Designing a minibinder against a bacterial pyrethroid hydrolase

The surface that the binder covers on this bacterial pyrethroid hydrolase is made of helices and neighbouring loops. It is rich in prolines and other nonpolar side chains, with polar and charged groups scattered among them.

The target sequence is: MSTYVLVHGAWHTGAEFEPVAAAIRKAGHVVHTPTIRGNRPGDRKDSGLAEAIQSIVDYLAEHNLSDIVLVGHSYGGMIITGVADAAASRIRRLVYWNAFVPNNGECLNDMVPPTYLGLFDAIAAERGDGSVVLPFPIWREAFINDADLETAQRAYDVLNPHPLKTFQDKIALKTNPAEMQIAKSYVNCTEDTAMPHGLPWHPRLSQKLGLFRLVQVAGSHELCFTNPARLAQAFLDAGRD

The starting binder, a helical design of 65 residues, is: SEFEELLKEFNPEEQKFIRKLFKKQSPMAINQLIKDGKTPEEVEQGHRDWVKFFMKMIRLYFAWL

Backbone model:
């Protein structure tokens, strides 16, 4: 029996992990699916990365969680890295699922092509509240490319605007991921096209972890919607002792 | 160039926006991200593939607006 904490990516809340969490609980584990500050529809959207990281640090303390398997998806890689730097004693294993892996002084935008961040900056500027929205055709074509249209639309309807500042803020770390004494895993969905084929999540970003357990799994960037049972098994494999 | 041919699919205001996005990006910076250890031909092909990919994403965005 282990305790899992599943940290969502940009545009999501913890609710989208519940089908995955249910499968992990059925395997005999405790699972938490917190929502990062800034990611609820009613949250302020001018908040930054430090506040987002602190919200999960606070969650672990409030629920008295220790010896956890801490999982981060995409943007959630920034969050779990910051949490590990601040609260290492609570964490047994970090699991990065098609997630960013920052060294000290980096931001999420350092790990994506400049034209991608330029597009999101333009979208946020039109909105004026500090948030960025993921356009449906980009969602459909690049993010949830393993879904039919009905599934893609239903999943899109639960997404929320994301605070742009969290992509821009540099992370402050005392210890880079490769030097952290915490065990690490990388779960790589092999059909993920949210990043261009020439700039893949794995091995380009995962190698920044140093020594890690690799779990390869068929699916898109959004496997939590398209096959939560398969994703749950990948997290169980990645989270083993 | 392939960029200039793809750009013709867009109206003048859209072209201005796209040029602004690509102006912030040098070919040398993208070539470095594509990977050390590749031949010059492989790097150049990777850059062309990236241009096509991103122009597709922009086309989808404008169609959505």

Every effect described here reflects how a model rates a predicted interface, so structures and outcomes alike are computed, not measured. The binder meets the target through its second and third helices. Each variant makes one change to the parent, meaning the best design so far, and is compared with it.

What does p.Tyr61Ala do in the binder's third helix? It is predicted to destabilize the complex. In the parent, the tyrosine rests against the target's Leu119, Ile123 and Pro135, whereas the alanine variant cannot be placed on the target with confidence. A methyl group is probably too small to cover the nonpolar patch that the ring spans. Tyr61 stays.

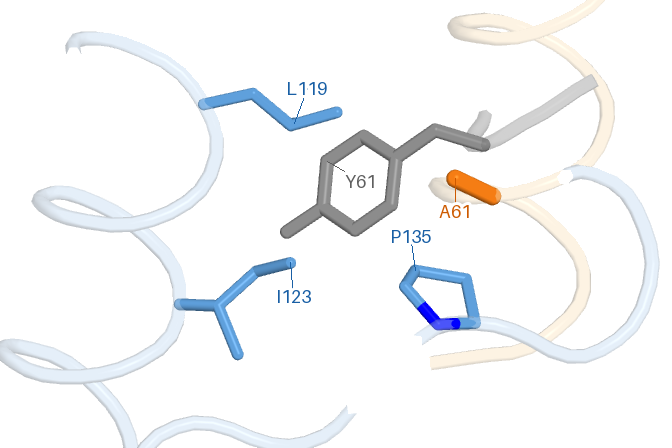
The p.Tyr61Ala change, with the old side chain in gray, the new one in orange, and target residues Leu119, Ile123 and Pro135 in blue. The close-ups each come from a single predicted structure, whose polar contacts are dashed; the description keeps to bonds found in a majority of the models.

How does p.Leu21Asn fare in the second helix? It is predicted to be neutral. Asparagine lies against the target's Gly118 just as leucine does, which suggests that this contact does not require a hydrophobic side chain. Elsewhere, contacts are traded: for example, the binder's Phe22 and Gln25 stop packing against target Thr115 while its Met57 starts to. The parent is unchanged.

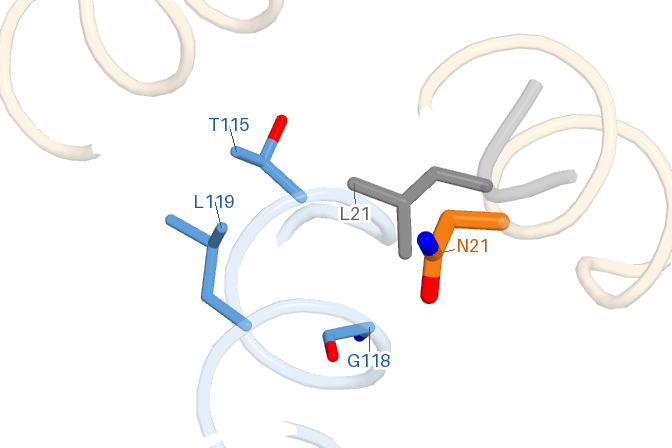
The p.Leu21Asn change beside target residues Thr115, Gly118 and Leu119.

What follows from p.Ala29Leu, further along the second helix? This variant is expected to be a much stronger binder. Alanine makes no consistent contact with the target, but leucine reaches its Pro114. The binder also shifts, bringing Met28 against that proline, while binder Gln25 gains a hydrogen bond to the proline's backbone and Trp50 gains one to target Thr115. Some packing against target Thr115 and Leu199 is lost. Covering the proline ring with a larger nonpolar side chain plausibly helps, though that effect cannot be separated from the shift. This variant becomes the parent.

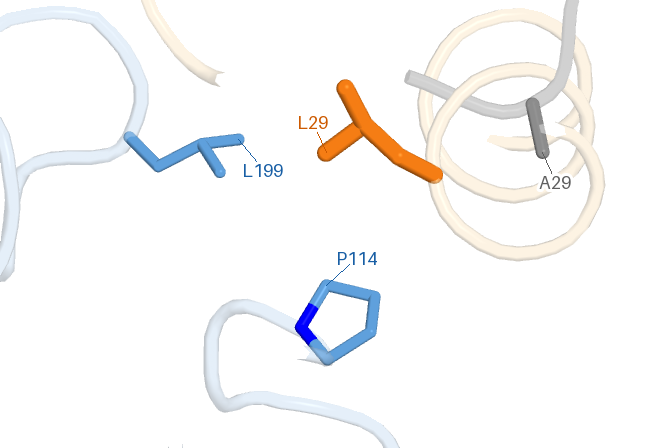
The p.Ala29Leu change with target residues Pro114 and Leu199.

What happens when p.Gln25Glu replaces an amide with an acid in the second helix? The change is predicted to be strongly deleterious. Gln25 touches target Pro114 and hydrogen bonds to the backbone of Pro114 and Thr115. Glutamate still bonds to Thr115, but the binder moves, losing the contact of Leu29 with Pro114 and the bond from Trp50 to Thr115. Glutamate cannot donate a hydrogen bond as glutamine can, and its charge may be unwelcome near the target's Asp121. The parent keeps Gln25.

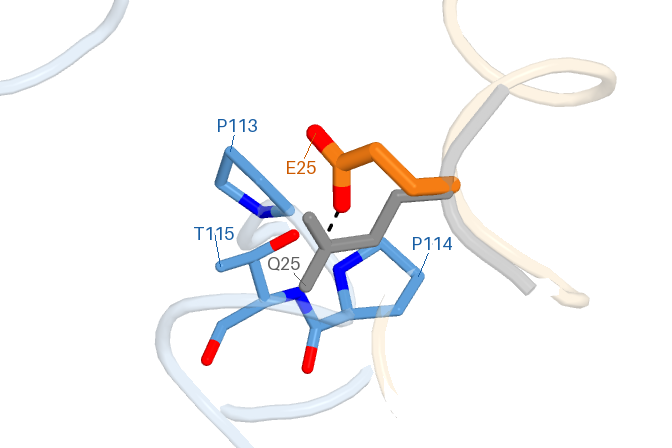
The p.Gln25Glu change with target residues Pro113, Pro114 and Thr115, the old binder laid onto the new pose.

And what of p.Gln25Ile at the same position? It is predicted to destabilize the complex greatly. No reliable arrangement of the two proteins emerges, so there are no new contacts to inspect. An isoleucine side chain cannot reproduce glutamine's hydrogen bonds to the target backbone, which may be the cause. The change is dropped.

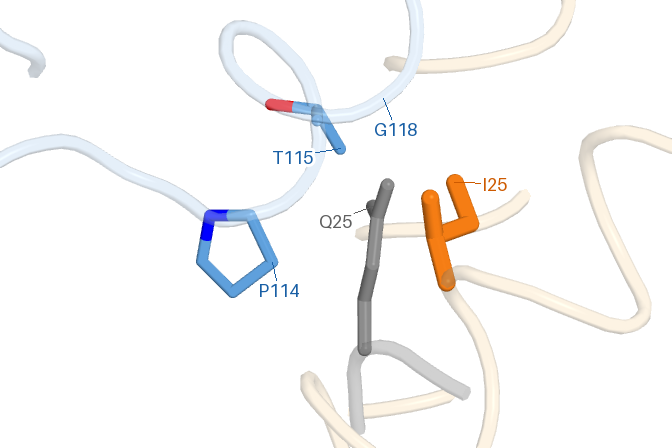
The p.Gln25Ile change near target residues Pro114, Thr115 and Gly118.

How does the design respond to p.Trp64Lys, near the end of the third helix? A weaker binder is expected. Tryptophan spreads across the target's Ile123, Val133, Pro135 and Pro137, while lysine finds no lasting partner. A broad ring seems to suit this nonpolar surface better than a flexible, charged chain. New contacts from binder Phe17 to target Leu119 and from binder Ala63 to target Pro137 apparently do not compensate, and Trp64 is retained.

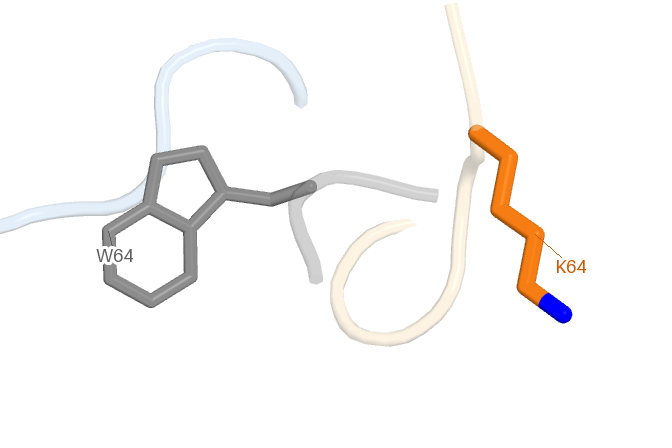
The p.Trp64Lys change, with the old binder laid onto the new pose and no target residue close enough to be drawn.

What does a short polar side chain do in p.Gln25Thr? The model predicts a deleterious effect. Threonine touches target Pro114 and Thr115 and hydrogen bonds to the latter's side chain, but glutamine's bonds to the backbone are gone. The binder's Phe53 also leaves target Pro113, Thr115 and Tyr116, with Phe54 partly taking over. Threonine may be too short to stand in for glutamine, although its hydroxyl could explain why it costs less than isoleucine. The parent stands.

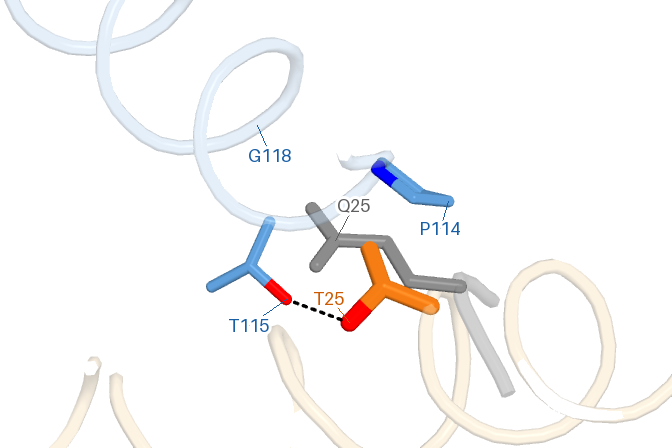
The p.Gln25Thr change with target residues Pro114, Thr115 and Gly118.

What comes of exchanging isomers in the third helix, with p.Leu60Ile? The variant is expected to be a far weaker binder. Leu60 sits against the target's Pro137, Ile138 and Glu141, and with isoleucine the binder's placement becomes uncertain. Isoleucine branches closer to the backbone, which alters its shape and suits a helix less well, and either difference could matter here. Leucine stays.

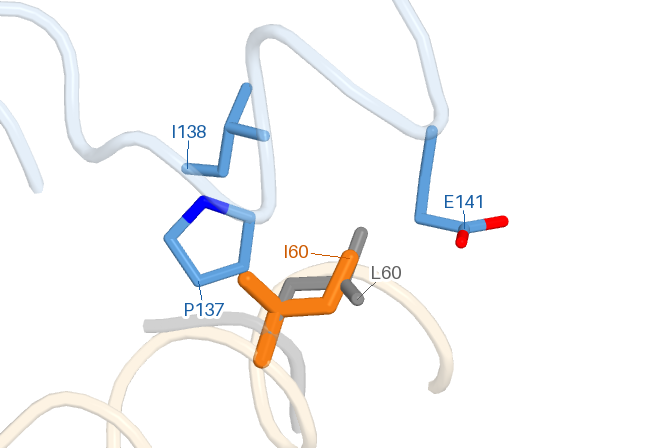
The p.Leu60Ile change beside target residues Pro137, Ile138 and Glu141.

What is the effect of p.Leu21Gln, back in the second helix? It is predicted to stabilize the complex. Glutamine keeps leucine's contact with target Gly118, and the gains appear nearby: binder Phe17 reaches target Leu119, and binder Gln25 adds packing and a side-chain hydrogen bond to target Thr115. Since asparagine is neutral on the earlier parent, polarity alone is an unlikely explanation. The longer, more helix-friendly glutamine may let its neighbours settle. The new parent carries both Gln21 and Leu29.

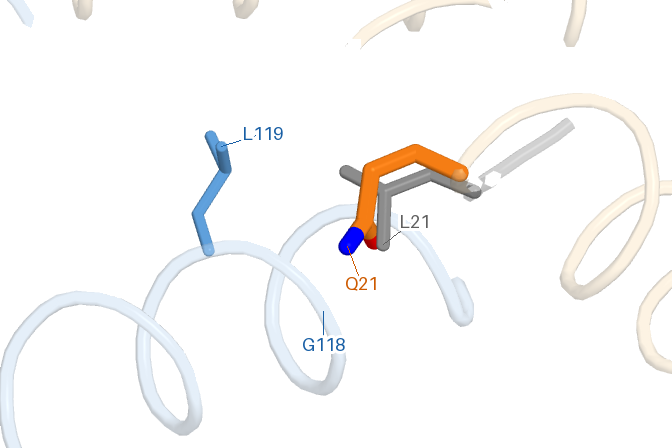
The p.Leu21Gln change with target residues Gly118 and Leu119.

How does p.Phe54Met play out in the third helix? The predicted stability of the complex is about the same. Methionine lies against target Thr115 as phenylalanine does, so an aromatic ring appears unnecessary. Binder Gln25 loses its packing and hydrogen bonds with Thr115 at no evident cost, a warning against reading too much into any single contact. The parent keeps Phe54.

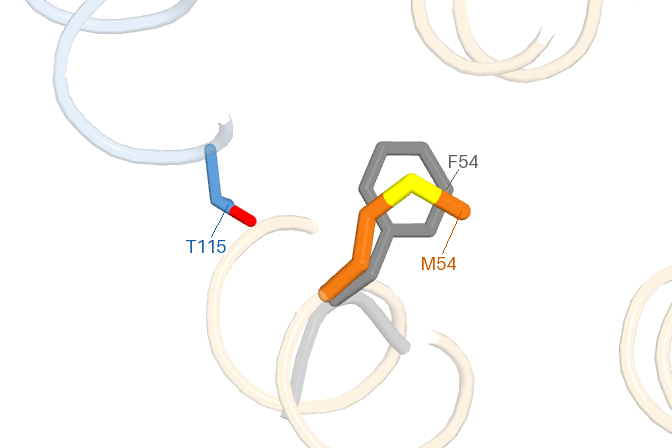
The p.Phe54Met change next to target residue Thr115.

What if p.Tyr61Leu puts an aliphatic side chain in place of the ring? This is predicted to be highly deleterious. Tyrosine touches the target's Leu119 and Ile123, but leucine reaches only Leu119, and binder Phe17 loses its own contact with that residue. Together with the alanine variant, this suggests that the site needs the ring's reach or flat shape as well as its hydrophobicity. Tyr61 remains.

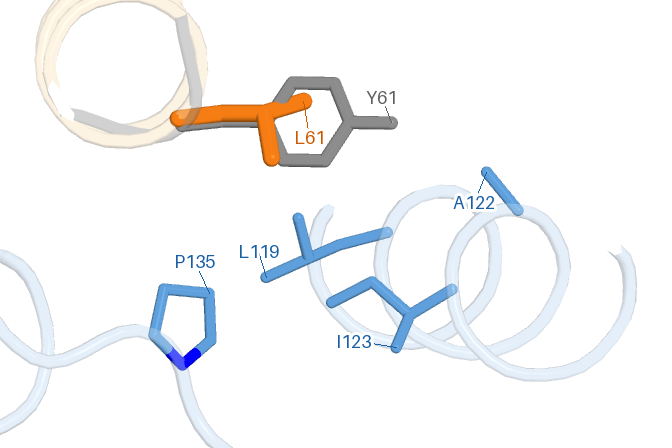
The p.Tyr61Leu change among target residues Leu119, Ala122, Ile123 and Pro135.

What does a positive charge bring in p.Gln25Arg? The variant is expected to bind about as well as the parent. Arginine gives up glutamine's hydrogen bonds to target Thr115, yet stays against Pro114, reaches Leu117 and forms a salt bridge with Asp121. Binder Gln32 also comes to touch Pro114. The new interactions seem to offset the old, so a long polar side chain without a negative charge fits all the results at this position. Gln25 is kept.

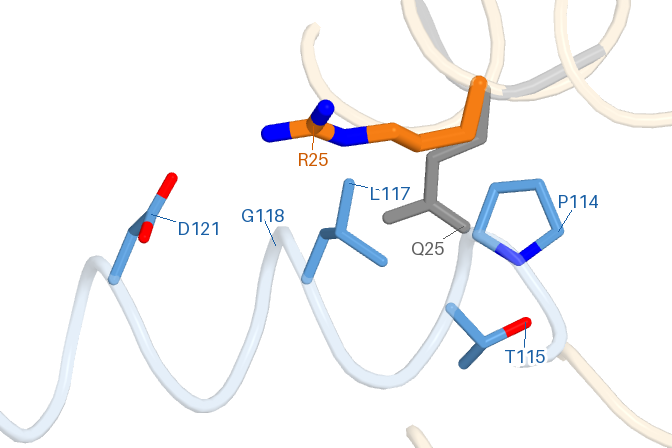
The p.Gln25Arg change with target residues Pro114, Thr115, Leu117, Gly118 and Asp121.

How does arginine fare in the third helix, as p.Phe54Arg? It is predicted to destabilize the complex severely. Phenylalanine rests on target Thr115, whereas the variant yields no trustworthy binding geometry. One possible reason is the cost of partly burying a charge where a nonpolar side chain normally sits. The change is not carried forward.

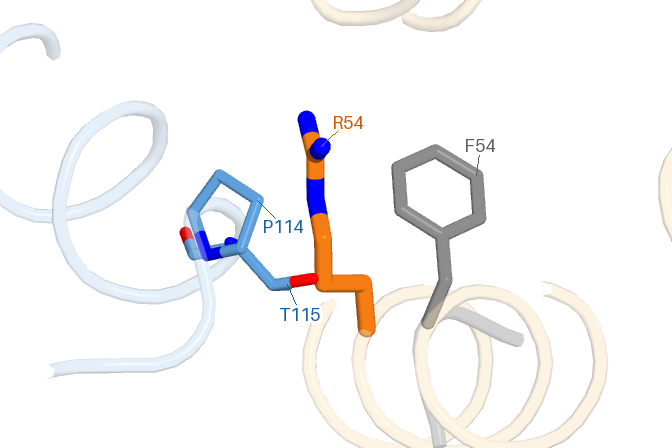
The p.Phe54Arg change with target residues Pro114 and Thr115, the variant laid onto the earlier design's pose.

What about an uncharged amide there, with p.Phe54Gln? This variant is expected to be a weaker binder. Glutamine touches target Thr115 and hydrogen bonds to it, while binder Gln25 loses its hold on that residue. The methionine variant shows the same loss without penalty, so the contacts alone do not explain the result. More likely, position 54 prefers a nonpolar side chain, and the new bond does not repay the removal of water from an amide. Phe54 stays.

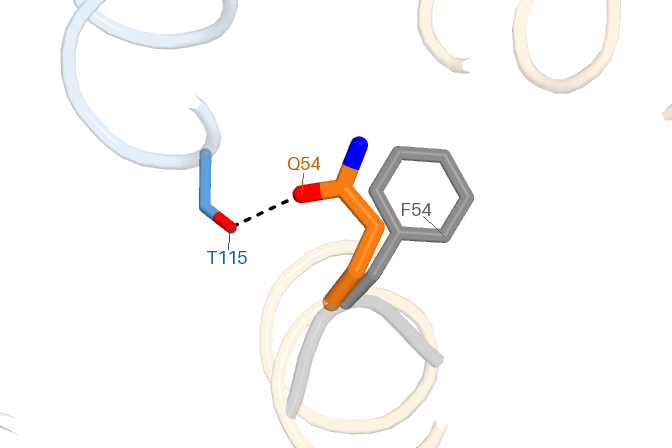
The p.Phe54Gln change beside target residue Thr115.

What results from shortening a third-helix side chain with p.Leu60Val? The prediction is a strongly deleterious effect. Valine keeps target Pro137 and Ile138 but falls short of Glu141. Further away, the binder's Phe17, Gln21 and Phe54 lose contact with the target's Leu119, Gly118 and Thr115, respectively. Valine and isoleucine both branch next to the backbone and both fare badly, which points to shape more than size. The parent retains Leu60.

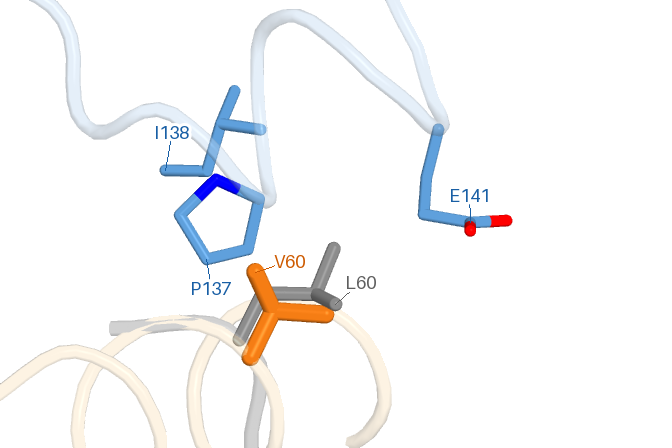
The p.Leu60Val change with target residues Pro137, Ile138 and Glu141.

The best design of the series combines p.Leu21Gln and p.Ala29Leu, and is expected to be a much stronger binder than the starting design.

Its sequence is: SEFEELLKEFNPEEQKFIRKQFKKQSPMLINQLIKDGKTPEEVEQGHRDWVKFFMKMIRLYFAWL

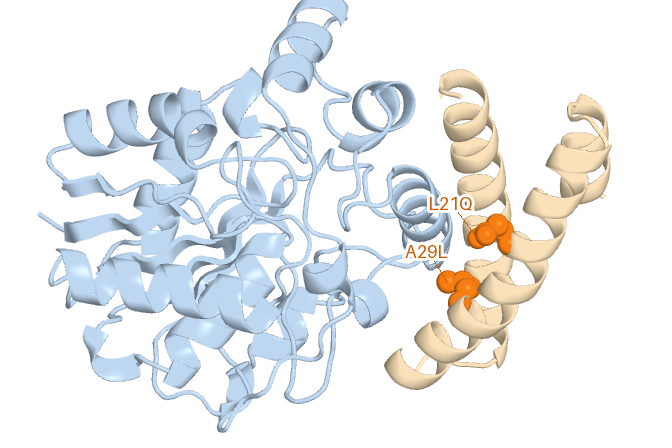
The whole final complex, with the target in pale blue, the binder in pale orange, and the side chains that differ from the start as orange spheres.

Against this target, the predictions favor a binder that covers the nonpolar surface closely and offers hydrogen bonds around Thr115. On the second helix, they favor leucine over alanine at position 29, where it meets target Pro114 and Leu199, and glutamine at position 21, over target Gly118. Position 25 does best with a long hydrogen bond donor, either glutamine reaching target Thr115 or arginine reaching Asp121. Acidic, short or purely nonpolar side chains are best avoided there.

On the third helix, the predictions favor a sizeable nonpolar residue, phenylalanine or methionine, at position 54, and leucine at position 60 against target Pro137, Ile138 and Glu141. Large aromatic rings at positions 61 and 64 cover the patch formed by target Leu119, Ile123, Val133, Pro135 and Pro137. The changes to avoid are polar or charged side chains at 54, branching next to the backbone at 60, smaller aliphatic residues at 61, and lysine in place of the ring at 64.